The target is the bacterial ribosomal silencing factor RsfS.

Target sequence: MLSAARIAAEAALAKKAEDVVILDVRGLTSYADYFVLATGTSDRQVMAIADSIQEEMRKAGHRELGIEGYELGEWVLLDFGDVVAHVFDEETRRLYDIEGLWAEAPRISME

Starting minibinder sequence: RNVFMRERKKEKDGKSYKIMLLAELIRSGDKLLYIIFLWITKQDENGRWYPIYEAKIPVIVSSKEELEEIIDEILDEAEEFIESLN

Computed backbone of the complex, before any changes:
């Protein structure tokens, strides 16, 4: 589970995503284990980040259960079950403040 | 699917609004427990969006079909809320 979250986070970084964060949401109000958050500076970069996450997770054997929001490039949600990736543009990330909704979730280092 | 989104757009009196819903599975057993996050946002004169209403709605359902019905009701009520604004 954590290794899958790190794969998604590194896939986002490979496309120069900003503010990449892993939240440990185990035991909080979520069925998932980890959220991976990433920011792109344009709709095209958001889509590229989402593509990279999908490809690298697929290569590692992590099945995608669903994808939302890809076509607009403002907020792409990638559901892998135990890991959920959220890829935003900067304004959308600020507007919905997902980190604030899970403020008590520990952040996992990207070492 | 454990997490998904729904969006609706609405215009009223020359003003633009969006309804954003995020549904997240919390527990799966005999029943499904979801938490639904709801935002109603309004666009200002510079094109920037800001929230005018936020809610966190726990729901317990027997099926995804029942969940979709509840989500449609929530979205319909959010549209009615926008329509009631002056």

The structures and binding effects described here are plausible, but they are computed predictions, not measurements.

## Variant 1

What does E24L/L25Y, on the binder's second strand, do to the starting design?

Result: The variant scores below the start, which remains the parent sequence. Leu24 cannot make Glu24's hydrogen bond to target Ser30, and Tyr25 loses Leu25's backbone pairing with target Tyr31. Losing these bonds probably loosens the hold on this target loop.

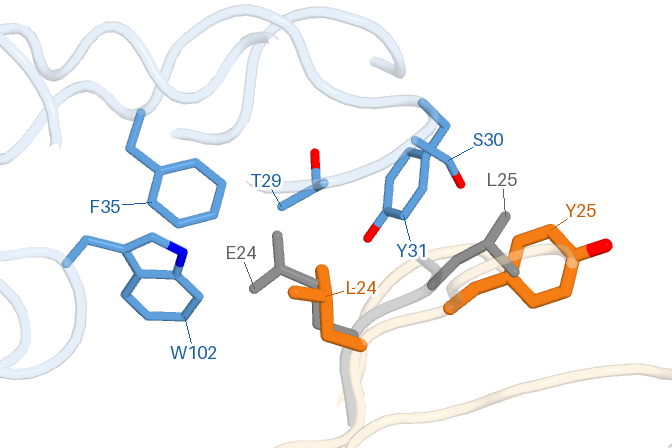
E24L/L25Y, with old side chains in gray, new ones in orange, and target residues including Ser30, Tyr31 and Trp102 in blue. These views use one predicted model apiece and draw its polar contacts as dashes; a bond that most other predictions lack is treated as absent in the text.

## Variant 2

How does F4R/E24R fare, with arginines on the first two strands?

Result: The predicted effect is strongly negative. In the parent sequence, Phe4 only grazes target Glu68, while Glu24 meets target Ser30 and Trp102. The variant cannot be placed reliably on the target, so its contacts offer no explanation.

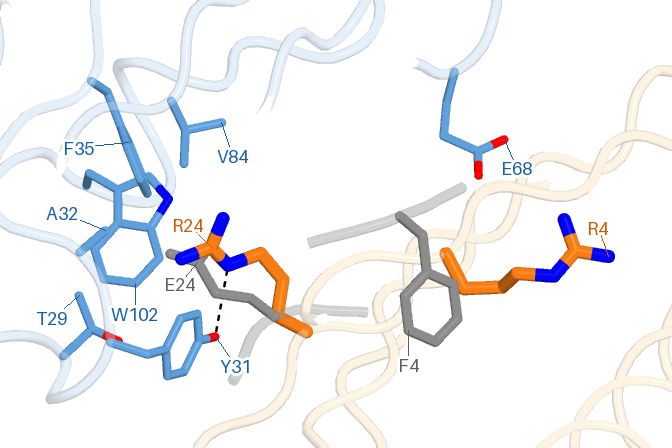
F4R/E24R near target Tyr31, Glu68 and Trp102.

## Variant 3

What follows from N2R/Y50F, in the binder's N-terminal loop and fourth strand?

Result: The pair is expected to hurt. Arg2 replaces a backbone hydrogen bond to target Asp79 with a salt bridge, but binder Val3 loses its own bond to Asp79 and binder Arg1 leaves target Leu65 and Gly66. Disturbing these neighbours may outweigh the new charge pair. Position 50 stays peripheral.

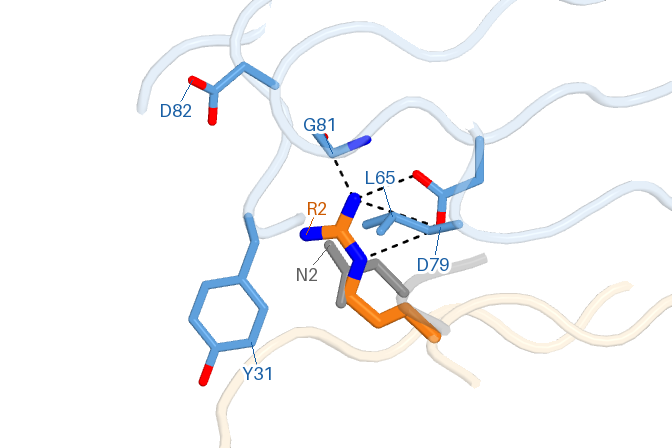
N2R beside target Tyr31, Asp79 and Gly81.

## Variant 4

How does W49P/P51I, on the fourth strand, compare with the parent sequence?

Result: It is predicted to bind better and becomes the parent sequence. Trp49 only brushes Glu91 and Leu95 on a target helix, whereas Pro49 rests against both. Ile51 keeps Pro51's contact with Leu95. The compact ring may fit the helix more closely, though neither change is tested alone.

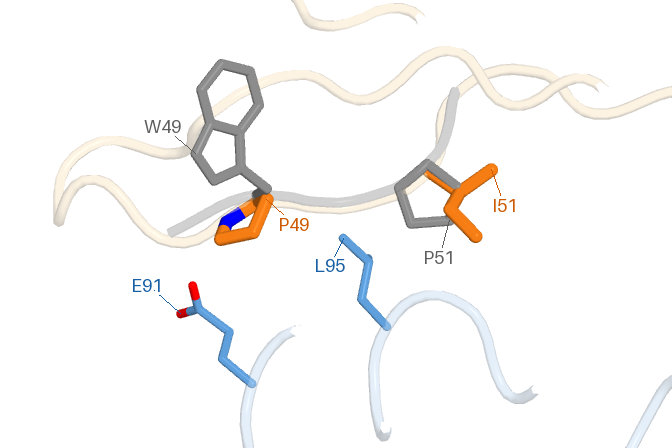
W49P/P51I beside target Glu91 and Leu95.

## Variant 5

What happens with E24L/L25V, which leaves two aliphatic residues side by side?

Result: This variant scores far below the parent sequence. Glu24 reaches target Ser30, Phe35 and Trp102, but Leu24 keeps only Trp102. Val25 still touches target Tyr31, without the backbone pairing. As in variant 1, lost hydrogen bonds to this loop are a plausible cause.

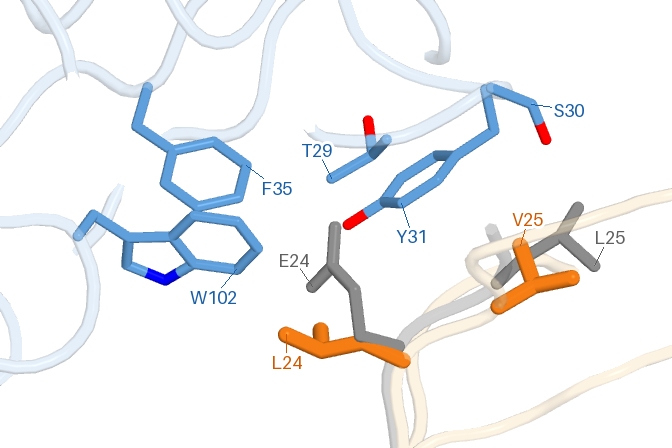
E24L/L25V near target Ser30, Tyr31, Phe35 and Trp102.

## Variant 6

What is the effect of M5L/E24G, on the first and second strands?

Result: The predicted effect is positive, and both changes are carried forward. Leu5 keeps Met5's contact with target Trp75, reaches target Leu77 and forms a backbone hydrogen bond to target Glu68. Gly24 gives up the bond to target Ser30, so that bond appears dispensable. Leucine may suit the hydrophobic strand surface, or glycine may give the loop room.

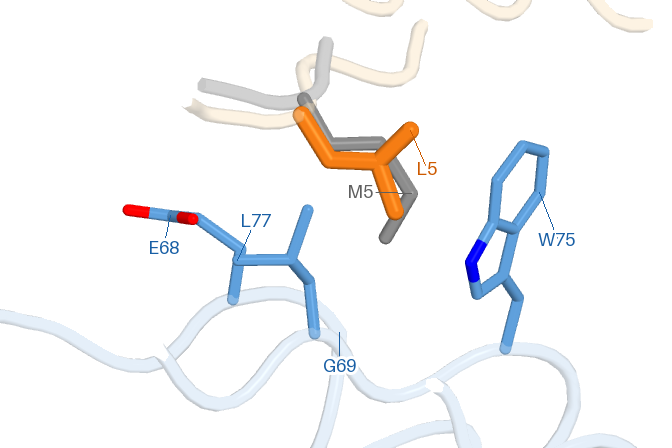
M5L beside target Glu68, Trp75 and Leu77.

## Variant 7

Where does F4P/I51V, on the first and fourth strands, rank?

Result: It is predicted to bind much worse, and no dependable bound structure emerges. In the parent sequence, Phe4 hardly meets the target and Ile51 touches target Leu95. Proline lacks a backbone NH and may distort the first strand, but this is conjecture.

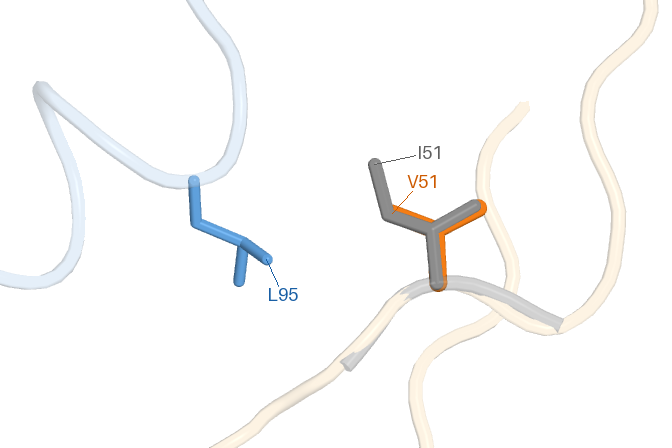
I51V near target Leu95, with the variant laid onto the parent sequence's pose.

## Variant 8

How does the binder respond to M20A/F37Y, on its second and third strands?

Result: These changes are expected to help and join the parent sequence. Ala20 retains contact with target Tyr96 but leaves target Trp75, which binder Leu22 now touches. Tyr37, like Phe37, lies against target Leu101. Binder Lys9 and Thr41 also gain contacts, suggesting that less bulk at position 20 may let the sheet settle closer.

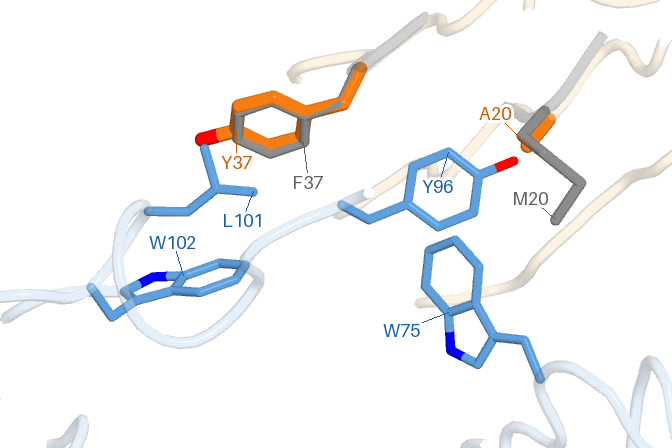
M20A/F37Y among target Trp75, Tyr96, Leu101 and Trp102.

## Variant 9

What comes of I26E/T41A, adding an acid to the second strand and trimming the third?

Result: The variant scores above the parent sequence and replaces it. Glu26 preserves the backbone hydrogen bond to target Ser30. Ala41 stays against target Leu95 but releases target Tyr96, which binder Ile51 now reaches. Alanine may make room for the helix, while glutamate may suit the polar loop.

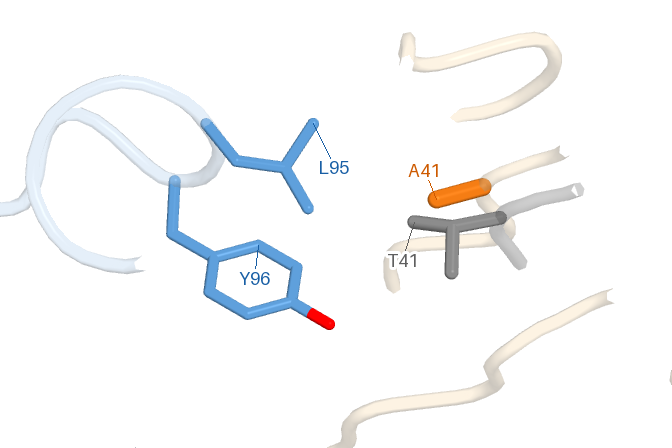
T41A beside target Leu95 and Tyr96.

## Variant 10

What does R1Y/V3I do at the binder's N-terminus?

Result: It is expected to hurt greatly. Arg1 forms salt bridges with target Glu68 and Asp79, whereas Tyr1 finds no lasting contact. Ile3 keeps Val3's partners and adds target Leu77, but binder Leu5 loses its backbone bond to Glu68. Removing the positive charge between two acids is a likely contributor.

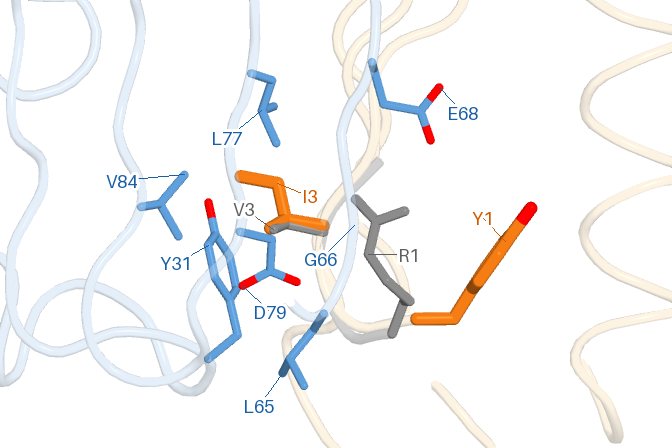
R1Y/V3I near target Glu68, Leu77, Asp79 and Val84.

## Variant 11

How does A20N/L25K fare, with two polar side chains on the second strand?

Result: Binding is predicted to be worse. Asn20 adds a hydrogen bond to target Tyr96 and touches target Trp75, but binder Ala41 loses target Leu95. Lys25 keeps the backbone bond to target Ser30. Burying an amide among aromatic rings may cost more than its hydrogen bond returns.

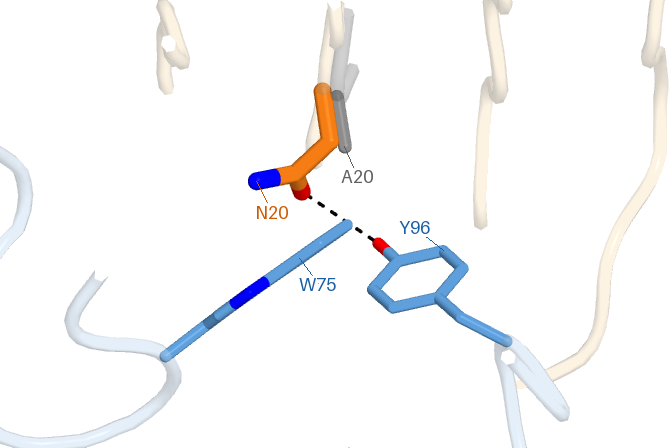
A20N beside target Trp75 and Tyr96.

## Variant 12

What is predicted for L25N/Y50E, on the second and fourth strands?

Result: The predicted effect is negative. Asn25 retains the backbone bond to target Ser30, and Glu50, like Tyr50, only skims target Leu95. Binder Glu26 gains hydrogen bonds to target Thr29 and Ser30, while binder Leu5 loses its bond to target Glu68. That loss may matter, since the changed residues' own contacts explain little.

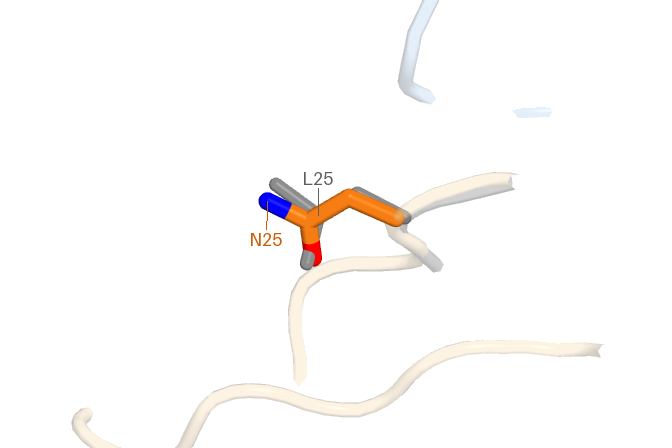
L25N, with no target residue close enough to be drawn.

## Variant 13

How does V3A/E7L, on the first strand, compare?

Result: It scores below the parent sequence. Leu7 removes an acid from near target Glu74 and touches target Trp75, both seemingly favorable. However, Ala3 trades Val3's contacts with target Tyr31 and Val84 for target Leu77 and a backbone bond to Asp79, and binder Leu25 loses its bond to target Ser30. Alanine may underfill this site.

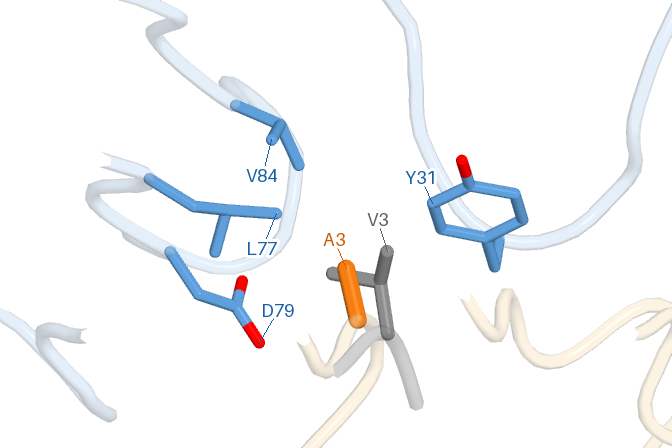
V3A near target Tyr31, Leu77, Asp79 and Val84.

## Variant 14

What difference does L25I/P49S make, facing the target's loop and helix?

Result: The predicted effect is about neutral, and the parent sequence stays. Ile25 maintains the backbone bond to target Ser30. Ser49 keeps contact with target Leu95 and adds hydrogen bonds to target Glu91 and Arg94, which may merely replace bonds to water.

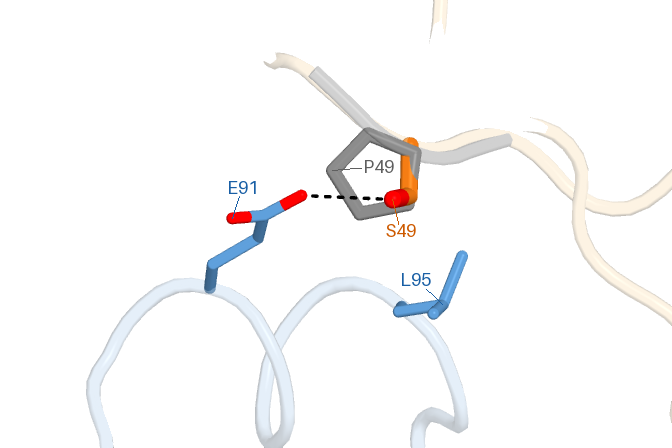
P49S beside target Glu91 and Leu95.

## Variant 15

What happens when F4W/L5R enlarges two neighbours on the first strand?

Result: The variant is predicted to bind worse. Trp4, like Phe4, makes little contact. Arg5 keeps Leu5's interactions and adds a hydrogen bond to the backbone of target Trp75, while binder Leu22 shifts from Trp75 to target Trp102. A charge may be poorly accommodated on this hydrophobic patch.

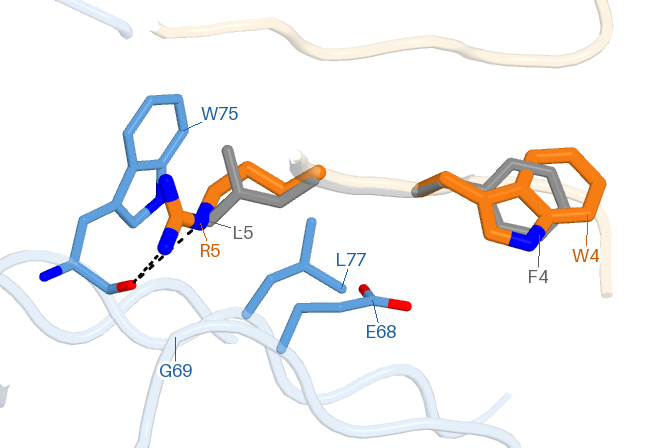
F4W/L5R near target Glu68, Trp75 and Leu77.

## Variant 16

What results from shortening two binder side chains with V3A/E26D?

Result: The changes are expected to hurt. Asp26 keeps the backbone bond to target Ser30, but binder Leu25 loses its own. Ala3 again gains a backbone bond to target Asp79 and loses target Val84. The resemblance to variant 13 points toward V3A, without isolating it.

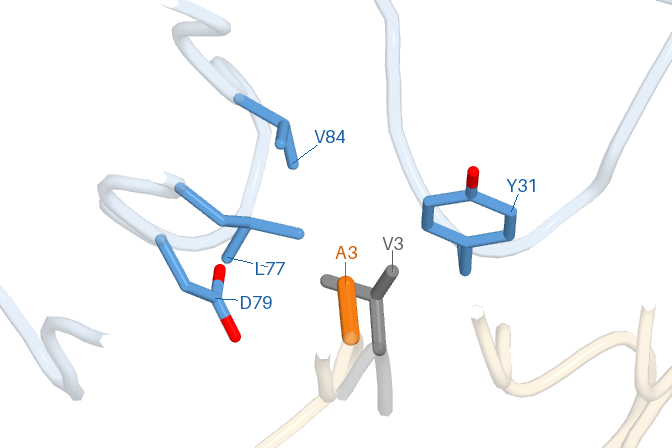
V3A among target Tyr31, Leu77, Asp79 and Val84.

## The resulting design

The best design is variant 9, which carries M5L/M20A/E24G/I26E/F37Y/T41A/W49P/P51I and is predicted to bind far better than the start.

Final sequence: RNVFLRERKKEKDGKSYKIALLAGLERSGDKLLYIIYLWIAKQDENGRPYIIYEAKIPVIVSSKEELEEIIDEILDEAEEFIESLN

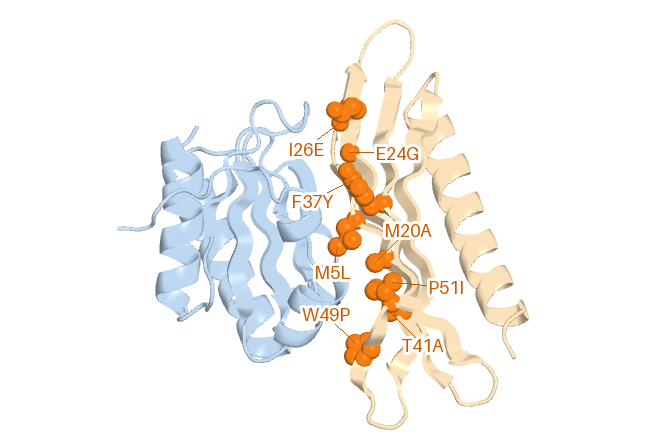
The whole final complex, with the target pale blue, the binder pale orange and side chains that differ from the start as orange spheres.

Against RsfS, the predictions favor a hydrophobic centre bordered by positive charge. Binder Arg1 pairs with target Glu68 and Asp79, Arg6 with target Glu68, and Lys9 and Lys18 with target Glu74. Medium aliphatic side chains at binder positions 3, 5 and 22 cover target Val84, Leu77 and Trp75, while the binder's aromatic Tyr37 and Trp39 meet the patch around target Tyr96, Leu101 and Trp102.

They also favor small residues at binder positions 20, 24 and 41, proline or serine at 49, and isoleucine at 51 against the target helix. Binder Leu25 and Glu26 hold target Ser30 through backbone hydrogen bonds.

Because the changes come in pairs, individual lessons are tentative. The predictions argue against removing the charge at binder position 1, resizing Val3, replacing Phe4, putting polar side chains at 5, 20 or 25, or placing leucine or arginine at 24. Extra hydrogen bonds are no guarantee of better predicted binding, especially when existing contacts are lost.